User: What chemical problem does this site on a bacterial thioredoxin-like fold domain-containing protein pose for a 78-residue minibinder?

Target sequence: MEIKVLGTGCPKCKALEKITREVVEESNLNATISKVEDIVEIMKFNVMTTPALVVDGKVVLKGRVPSNDELKEILTKKVFML

Starting binder: SLRRTQRRYRRILRILRVKFRRVDILQDRQAKHPEGGKAWRRIDRRIEAIQRPMGVLTRIAFRLLPMIDAMEAALANQ

A model of the two together, with the target as the first chain:
Amino acid sequence: MEIKVLGTGCPKCKALEKITREVVEESNLNATISKVEDIVEIMKFNVMTTPALVVDGKVVLKGRVPSNDELKEILTKKVFML
Amino acid sequence: SLRRTQRRYRRILRILRVKFRRVDILQDRQAKHPEGGKAWRRIDRRIEAIQRPMGVLTRIAFRLLPMIDAMEAALANQ
């Protein structure tokens, strides 16, 4: 599972990265987490807001920071659906 | 020219950064209101008005970038 946190370094972007790392660790997910801060690279995902979360190339949320429980559902639901 | 194209590209990126920041601020404000309510919808319209030109500017930037790369490559071969 490849997770990309899209953001220009704003507080919400840092918060999304932090909670994403926490959920991956707490849920014992086999995931690689990286940041995308370059505005051109962010725009390639066709998003007009930050932060955004991309899982295996798919934008799964944008423009907000979810709760821990919501993010667990998003990440484990994708794994469950595989 | 290369310099003119680079200046246009950098200006577009500067504009986009400002618009991203404005959308972020409006989204924080929007989140304080009930979804679908009057205030929520009013702020949503402001966000859409900012995002519409962002889409246009993004498309222009994507056309300029390969042009810049091609001109830089051509100059490097001289």

Expert: The binder has to cover a greasy patch while accommodating the polar groups around it. A target helix presents I39, V40 and M43, and the adjoining loop offers M48, T49, T50 and backbone groups that can hydrogen-bond. The target's K12, D38, E41 and K44 add charge.

All structures and binding effects here are computed, not measured. Each candidate is compared with the parent, the best design so far.

User: Does Q51S make this a weaker binder?

Expert: Yes, it is predicted to be weaker. Q51, on the binder's second helix, rests against target M48 and hydrogen-bonds to its backbone. Serine is probably too short to do both, though the candidate has no reliable pose to check.

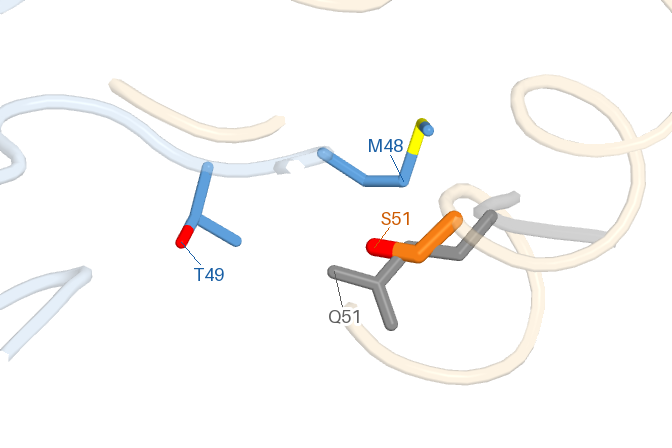
Q51S near target M48 and T49, with old side chains gray, new ones orange and target residues blue. These views use one predicted model apiece and draw its polar contacts as dashes; the discussion ignores those that don't recur across predictions.

User: Might D28P be expected to bind more poorly?

Expert: Yes, poorer binding is expected. D28, on the binder's first helix, forms a salt bridge with target K12. Proline removes the charge and may bend the helix, and the candidate's placement becomes uncertain.

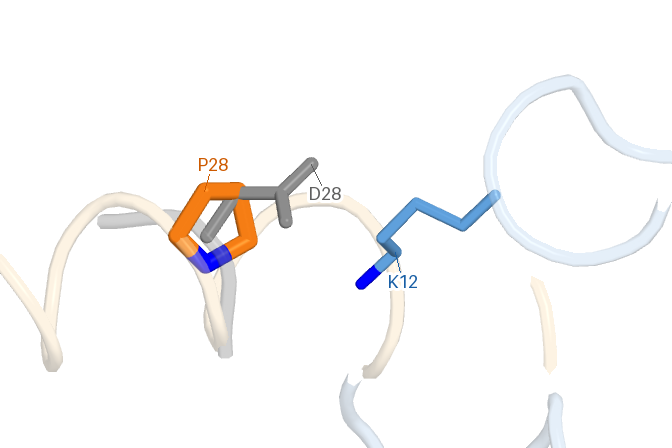
D28P, overlaid on the parent's pose, near target K12.

User: Do L13D, L16F, M54Q and G55K together gain affinity?

Expert: No, predicted affinity falls, and no dependable pose emerges. The parent's L13, L16 and M54 cover target V40, M43 and M48 respectively, while G55 grazes M48. Putting polar groups against these greasy residues is a plausible cost, but no single swap can be blamed.

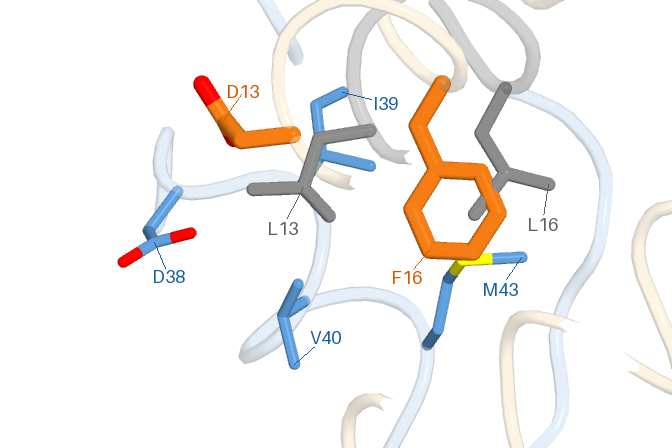
L16F and L13D near target D38, I39, V40 and M43.

User: How would Q51R change the interaction?

Expert: It would weaken it, in the prediction, leaving the binding geometry unresolved. Since both a shorter and a longer polar side chain lose, glutamine's particular reach and amide seem to suit target M48 and its backbone.

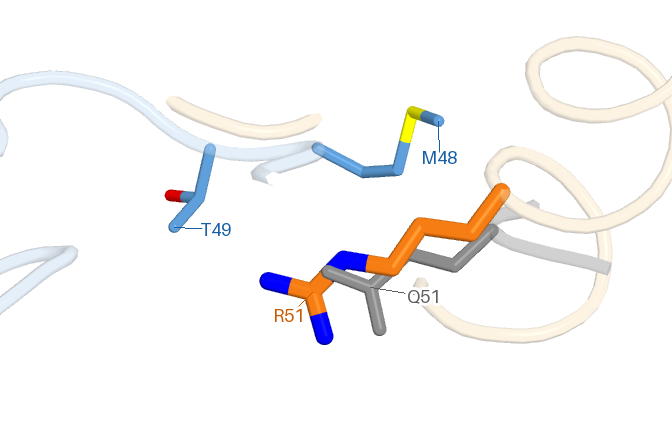
Q51R near target M48 and T49.

User: Say whether F20Y raises binding.

Expert: It does in the prediction, so this candidate becomes the parent. F20, on the first helix, lies against target I39, M43, M48, T49 and T50. Tyrosine keeps all but M43, which binder L13 picks up, and hydrogen-bonds to the backbone of target V47. The likely benefit is a polar anchor added to a ring that already fits.

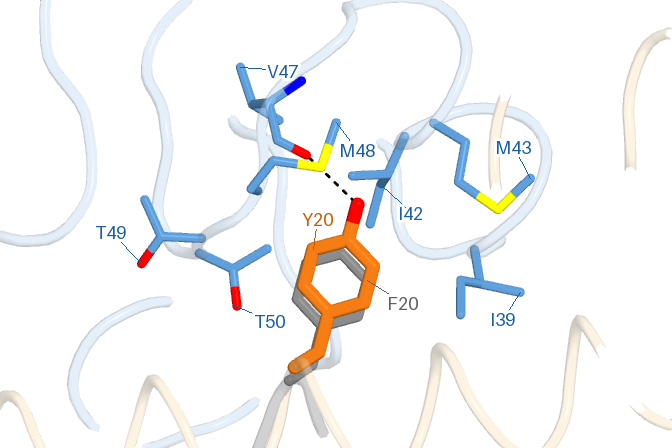
F20Y among target I39, I42, M43 and V47 through T50.

User: Is the binder any weaker with R17M?

Expert: Yes, weaker binding is predicted. Both arginine and methionine lean on target I39 from the first helix, so the contacts don't explain the loss.

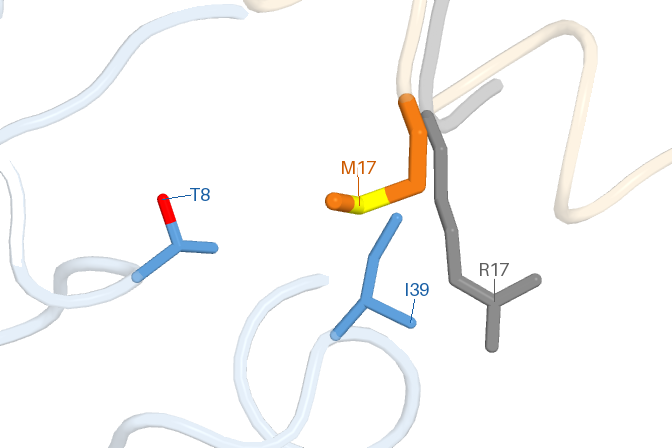
R17M near target T8 and I39.

User: Should Y20H, V23I, M54K and F62R together bind more poorly?

Expert: Yes, far poorer binding is expected, with no trustworthy pose. In the parent, Y20 anchors the target loop, V23 skims it, M54 touches target M48, and F62 covers target M43 and K44. Shrinking the central ring while charging two hydrophobic positions probably undermines that packing.

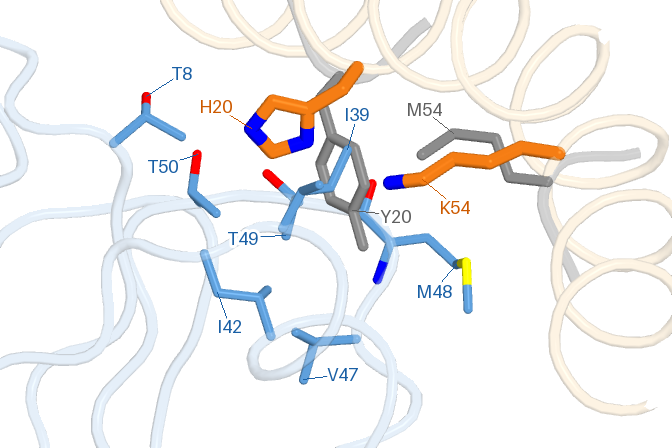
Y20H and M54K, overlaid on the parent's pose, near target T8, I39, I42 and V47 through T50.

User: Is Q27L with T58G and L65E a gain in affinity?

Expert: No, it reduces predicted affinity. On the first helix, L27 still touches target T49 but cannot make glutamine's hydrogen bond. On the second, G58 nearly lets go of target M43, and E65 comes within grazing distance of target V40 and K44. The lost hydrogen bond is a suspect, although neighboring contacts also shuffle.

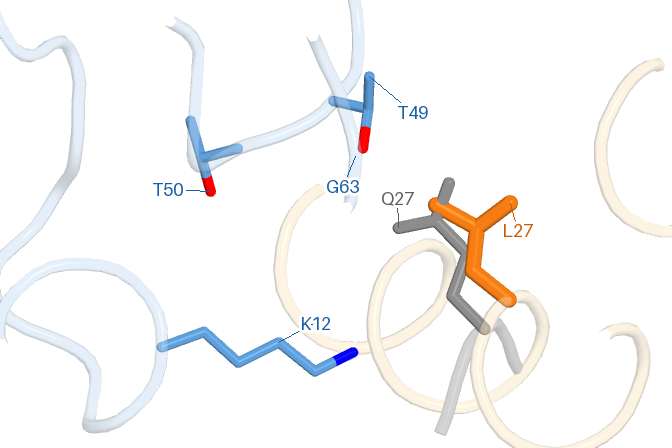
Q27L near target K12, T49, T50 and G63.

User: What would Y20P, Q27H and F62I do to the interaction?

Expert: They would weaken it greatly, by prediction, and no clear pose remains. The binder loses the rings facing the target's loop and helix, along with the glutamine that bonds to target T49. Proline may also distort the first helix.

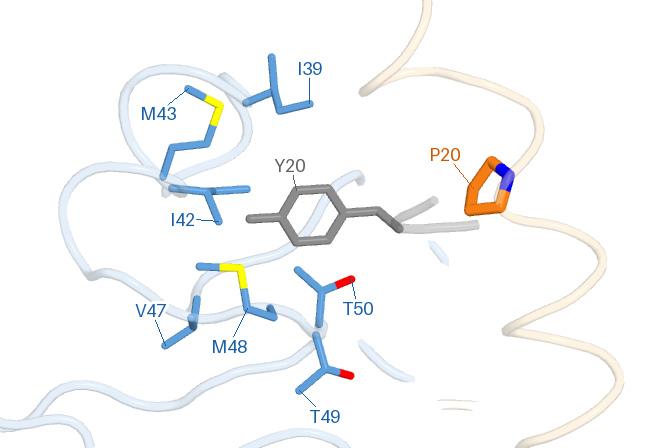
Y20P, overlaid on the parent's pose, near target I39, I42, M43 and V47 through T50.

User: Say whether Y9F, G55P, T58G and L65E raise binding.

Expert: They do, as modelled, and all four carry forward. F9 on the first helix and P55 on the second turn glancing contacts with target V40 and M48 into real packing. Binder L13 and L16 now meet target I39, and Y20 shifts from I39 to M43.

The added hydrophobic contact may outweigh G58's slight hold on target M43 and E65's proximity to the like-charged target D38 and E41. T58G and L65E also appear in a losing candidate, so their own value is unclear.

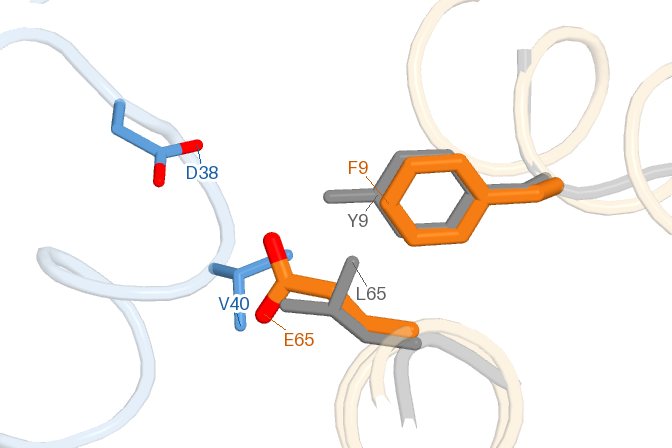
L65E and Y9F near target D38 and V40, with the old binder overlaid on the new pose.

User: Does Q27E make it a weaker binder?

Expert: Not weaker, just about equivalent in the prediction, so the parent stays. Glutamate keeps the hydrogen bond to target T49, and binder V23 settles against that threonine too. Either an amide or a carboxylate apparently serves here.

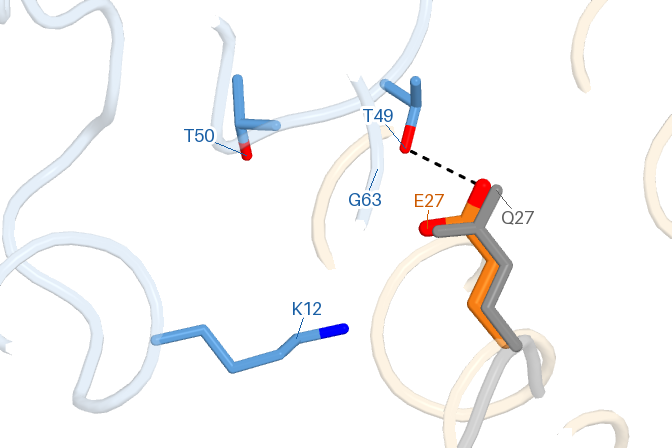
Q27E near target K12, T49, T50 and G63.

User: Might a candidate with L16H, Y20F and D28G bind more poorly?

Expert: Yes, it should bind much more poorly, and it cannot be placed reliably. These swaps remove the leucine against target I39, the hydroxyl that bonds to target V47 and the charge paired with target K12. The losses may compound along the first helix.

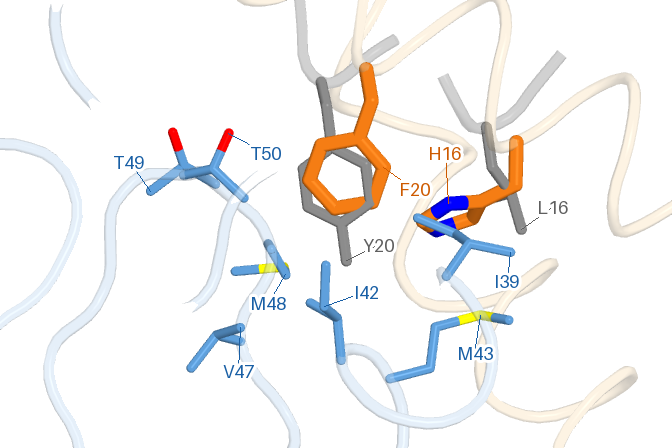
Y20F and L16H near target I39, I42, M43 and V47 through T50.

User: Do R17W, D28W, P55M and E65L improve affinity?

Expert: No, predicted affinity drops sharply, without a credible pose. E65L removes a possible repulsion from target D38 and E41, but D28W forfeits the salt bridge to target K12. The bulkier residues at binder positions 17 and 55 may also fit poorly against target I39 and M48.

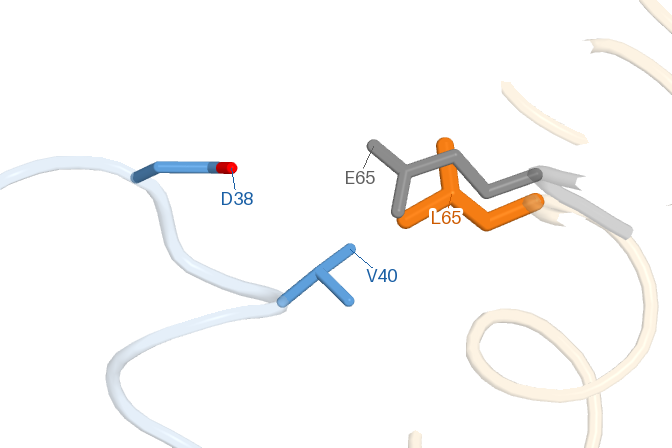
E65L, overlaid on the parent's pose, near target D38 and V40.

User: How would G58S change the interaction?

Expert: It is predicted to weaken it, even though serine touches target M43 more fully than glycine does. Perhaps this parent needs the space, or a hydroxyl suits the methionine poorly. The contacts alone don't say.

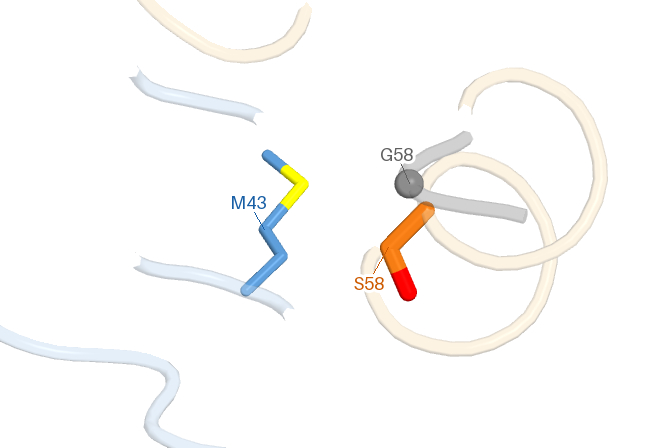
G58S beside target M43.

User: Say whether I12V raises binding.

Expert: It does in the prediction, making this the new parent. Neither residue at this first-helix position keeps in contact with the target, but binder F62 gains packing against target V40 and M43. The smaller side chain may act indirectly, by letting the helices settle differently.

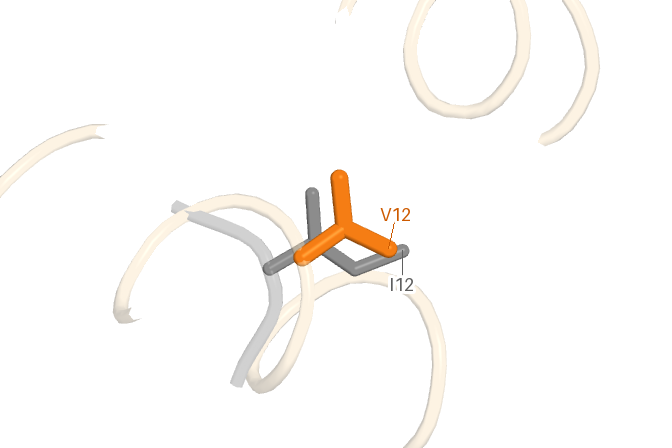
I12V, with no target residue near enough to draw.

User: Would Y20F, E35K, P55V and G58L make a weaker binder?

Expert: Yes, a far weaker one is predicted. F20 keeps the ring's packing and adds target I39, but loses the bond to target V47. V55 still meets target M48, L58 presses on target M43, and K35 sits in a binder loop away from the interface. Crowding at position 58 would fit the serine result, but that swap isn't isolated here.

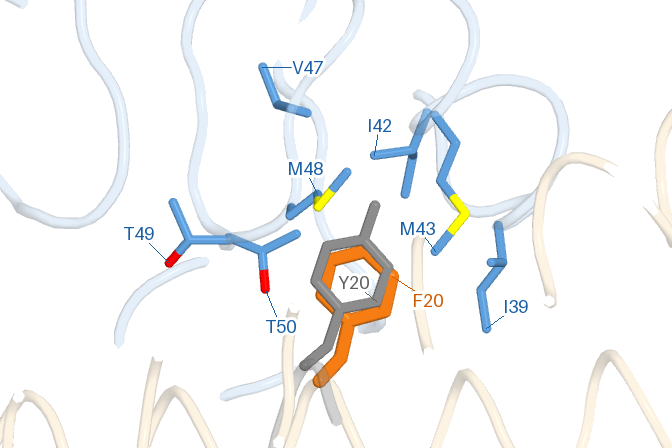
Y20F among target I39, I42, M43 and V47 through T50.

User: Might L13Q, Y20F, Q27E and P55V together bind more poorly?

Expert: No, binding should be similar, and the parent is kept. The bond to target V47 goes again, while E27 holds target T49 and V55 holds target M48. Binder Q13 and A61 now rest on target V40, and binder E65 leaves target D38 and forms a salt bridge with target K44.

Those gains may offset the missing hydroxyl. Y20F and P55V are thus tolerable in some company, which points to G58L or E35K in the previous candidate.

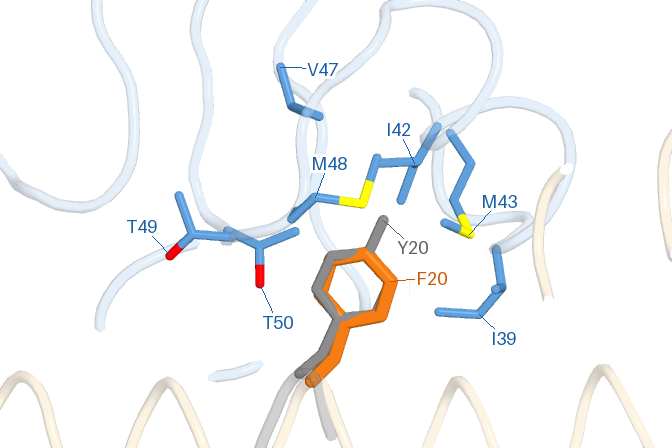
Y20F near target I39, I42, M43 and V47 through T50.

User: Is the combination F9L, R17I, A61Q and E65V a gain in affinity?

Expert: No, predicted affinity is much lower, and the pose is undetermined. In the parent, F9 and A61 border target V40, and R17 lies on target I39. Reshaping these contacts may cost more than is saved by removing binder E65's charge near target D38 and E41.

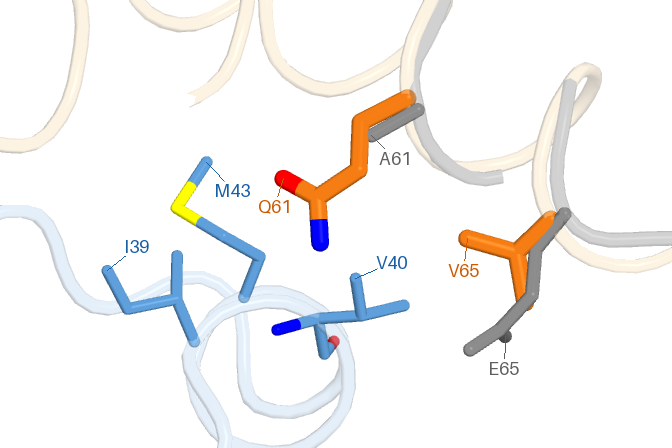
A61Q and E65V, overlaid on the parent's pose, near target I39, V40 and M43.

User: How would K19Y, D44Q and P53K change the interaction?

Expert: They are predicted to strengthen it, and all three are kept. None of these positions has a lasting target contact before or after, though binder D24 now nestles against target K12 as well as pairing with its charge. Replacing a proline might steady the second helix, but the contacts explain little of the gain.

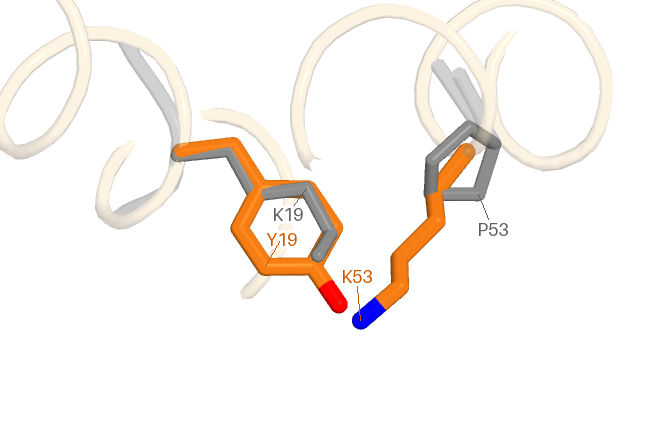
K19Y and P53K, with no target residue near enough to draw.

User: Which design comes out best overall?

Expert: The candidate just described, which carries Y9F, I12V, K19Y, F20Y, D44Q, P53K, G55P, T58G and L65E. It is predicted to bind far better than the start, with a confidently modelled interface.

Final binder: SLRRTQRRFRRVLRILRVYYRRVDILQDRQAKHPEGGKAWRRIQRRIEAIQRKMPVLGRIAFRLEPMIDAMEAALANQ

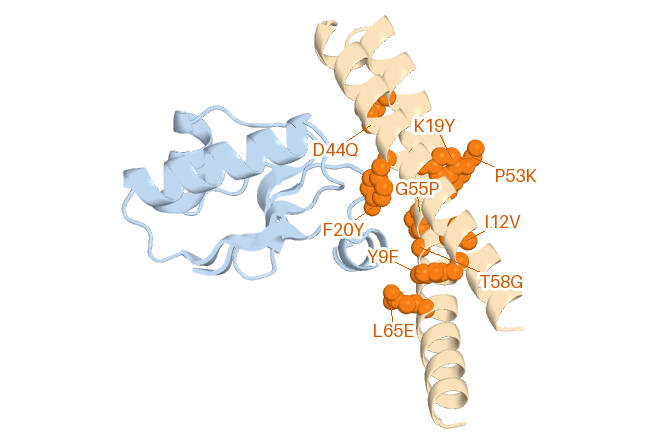
The final complex, with the target pale blue, the binder pale orange and side chains that differ from the start as orange spheres.

User: So what does this target want from a binder?

Expert: The predictions favor an aromatic ring at binder position 20, preferably tyrosine, which covers target M43 and M48 through T50 while bonding to the V47 backbone. Around it, binder F9, L13, L16, R17 and F62 supply nonpolar surface for target I39, V40 and M43, while binder M54 and P55 cover target M48.

At the rim, they favor glutamine at binder position 51 for the target's M48 backbone, glutamine or glutamate at 27 for target T49, and aspartates at 24 and 28 for target K12. Binder E65 remains near like charges, but every candidate replacing it also has other swaps and loses, so its effect is unresolved.

The predictions disfavor serine or arginine at binder position 51, proline at 28, methionine at 17 and, in the later parent, serine in place of G58. Combinations that put charges into the hydrophobic face or remove the ring at 20 also fare badly.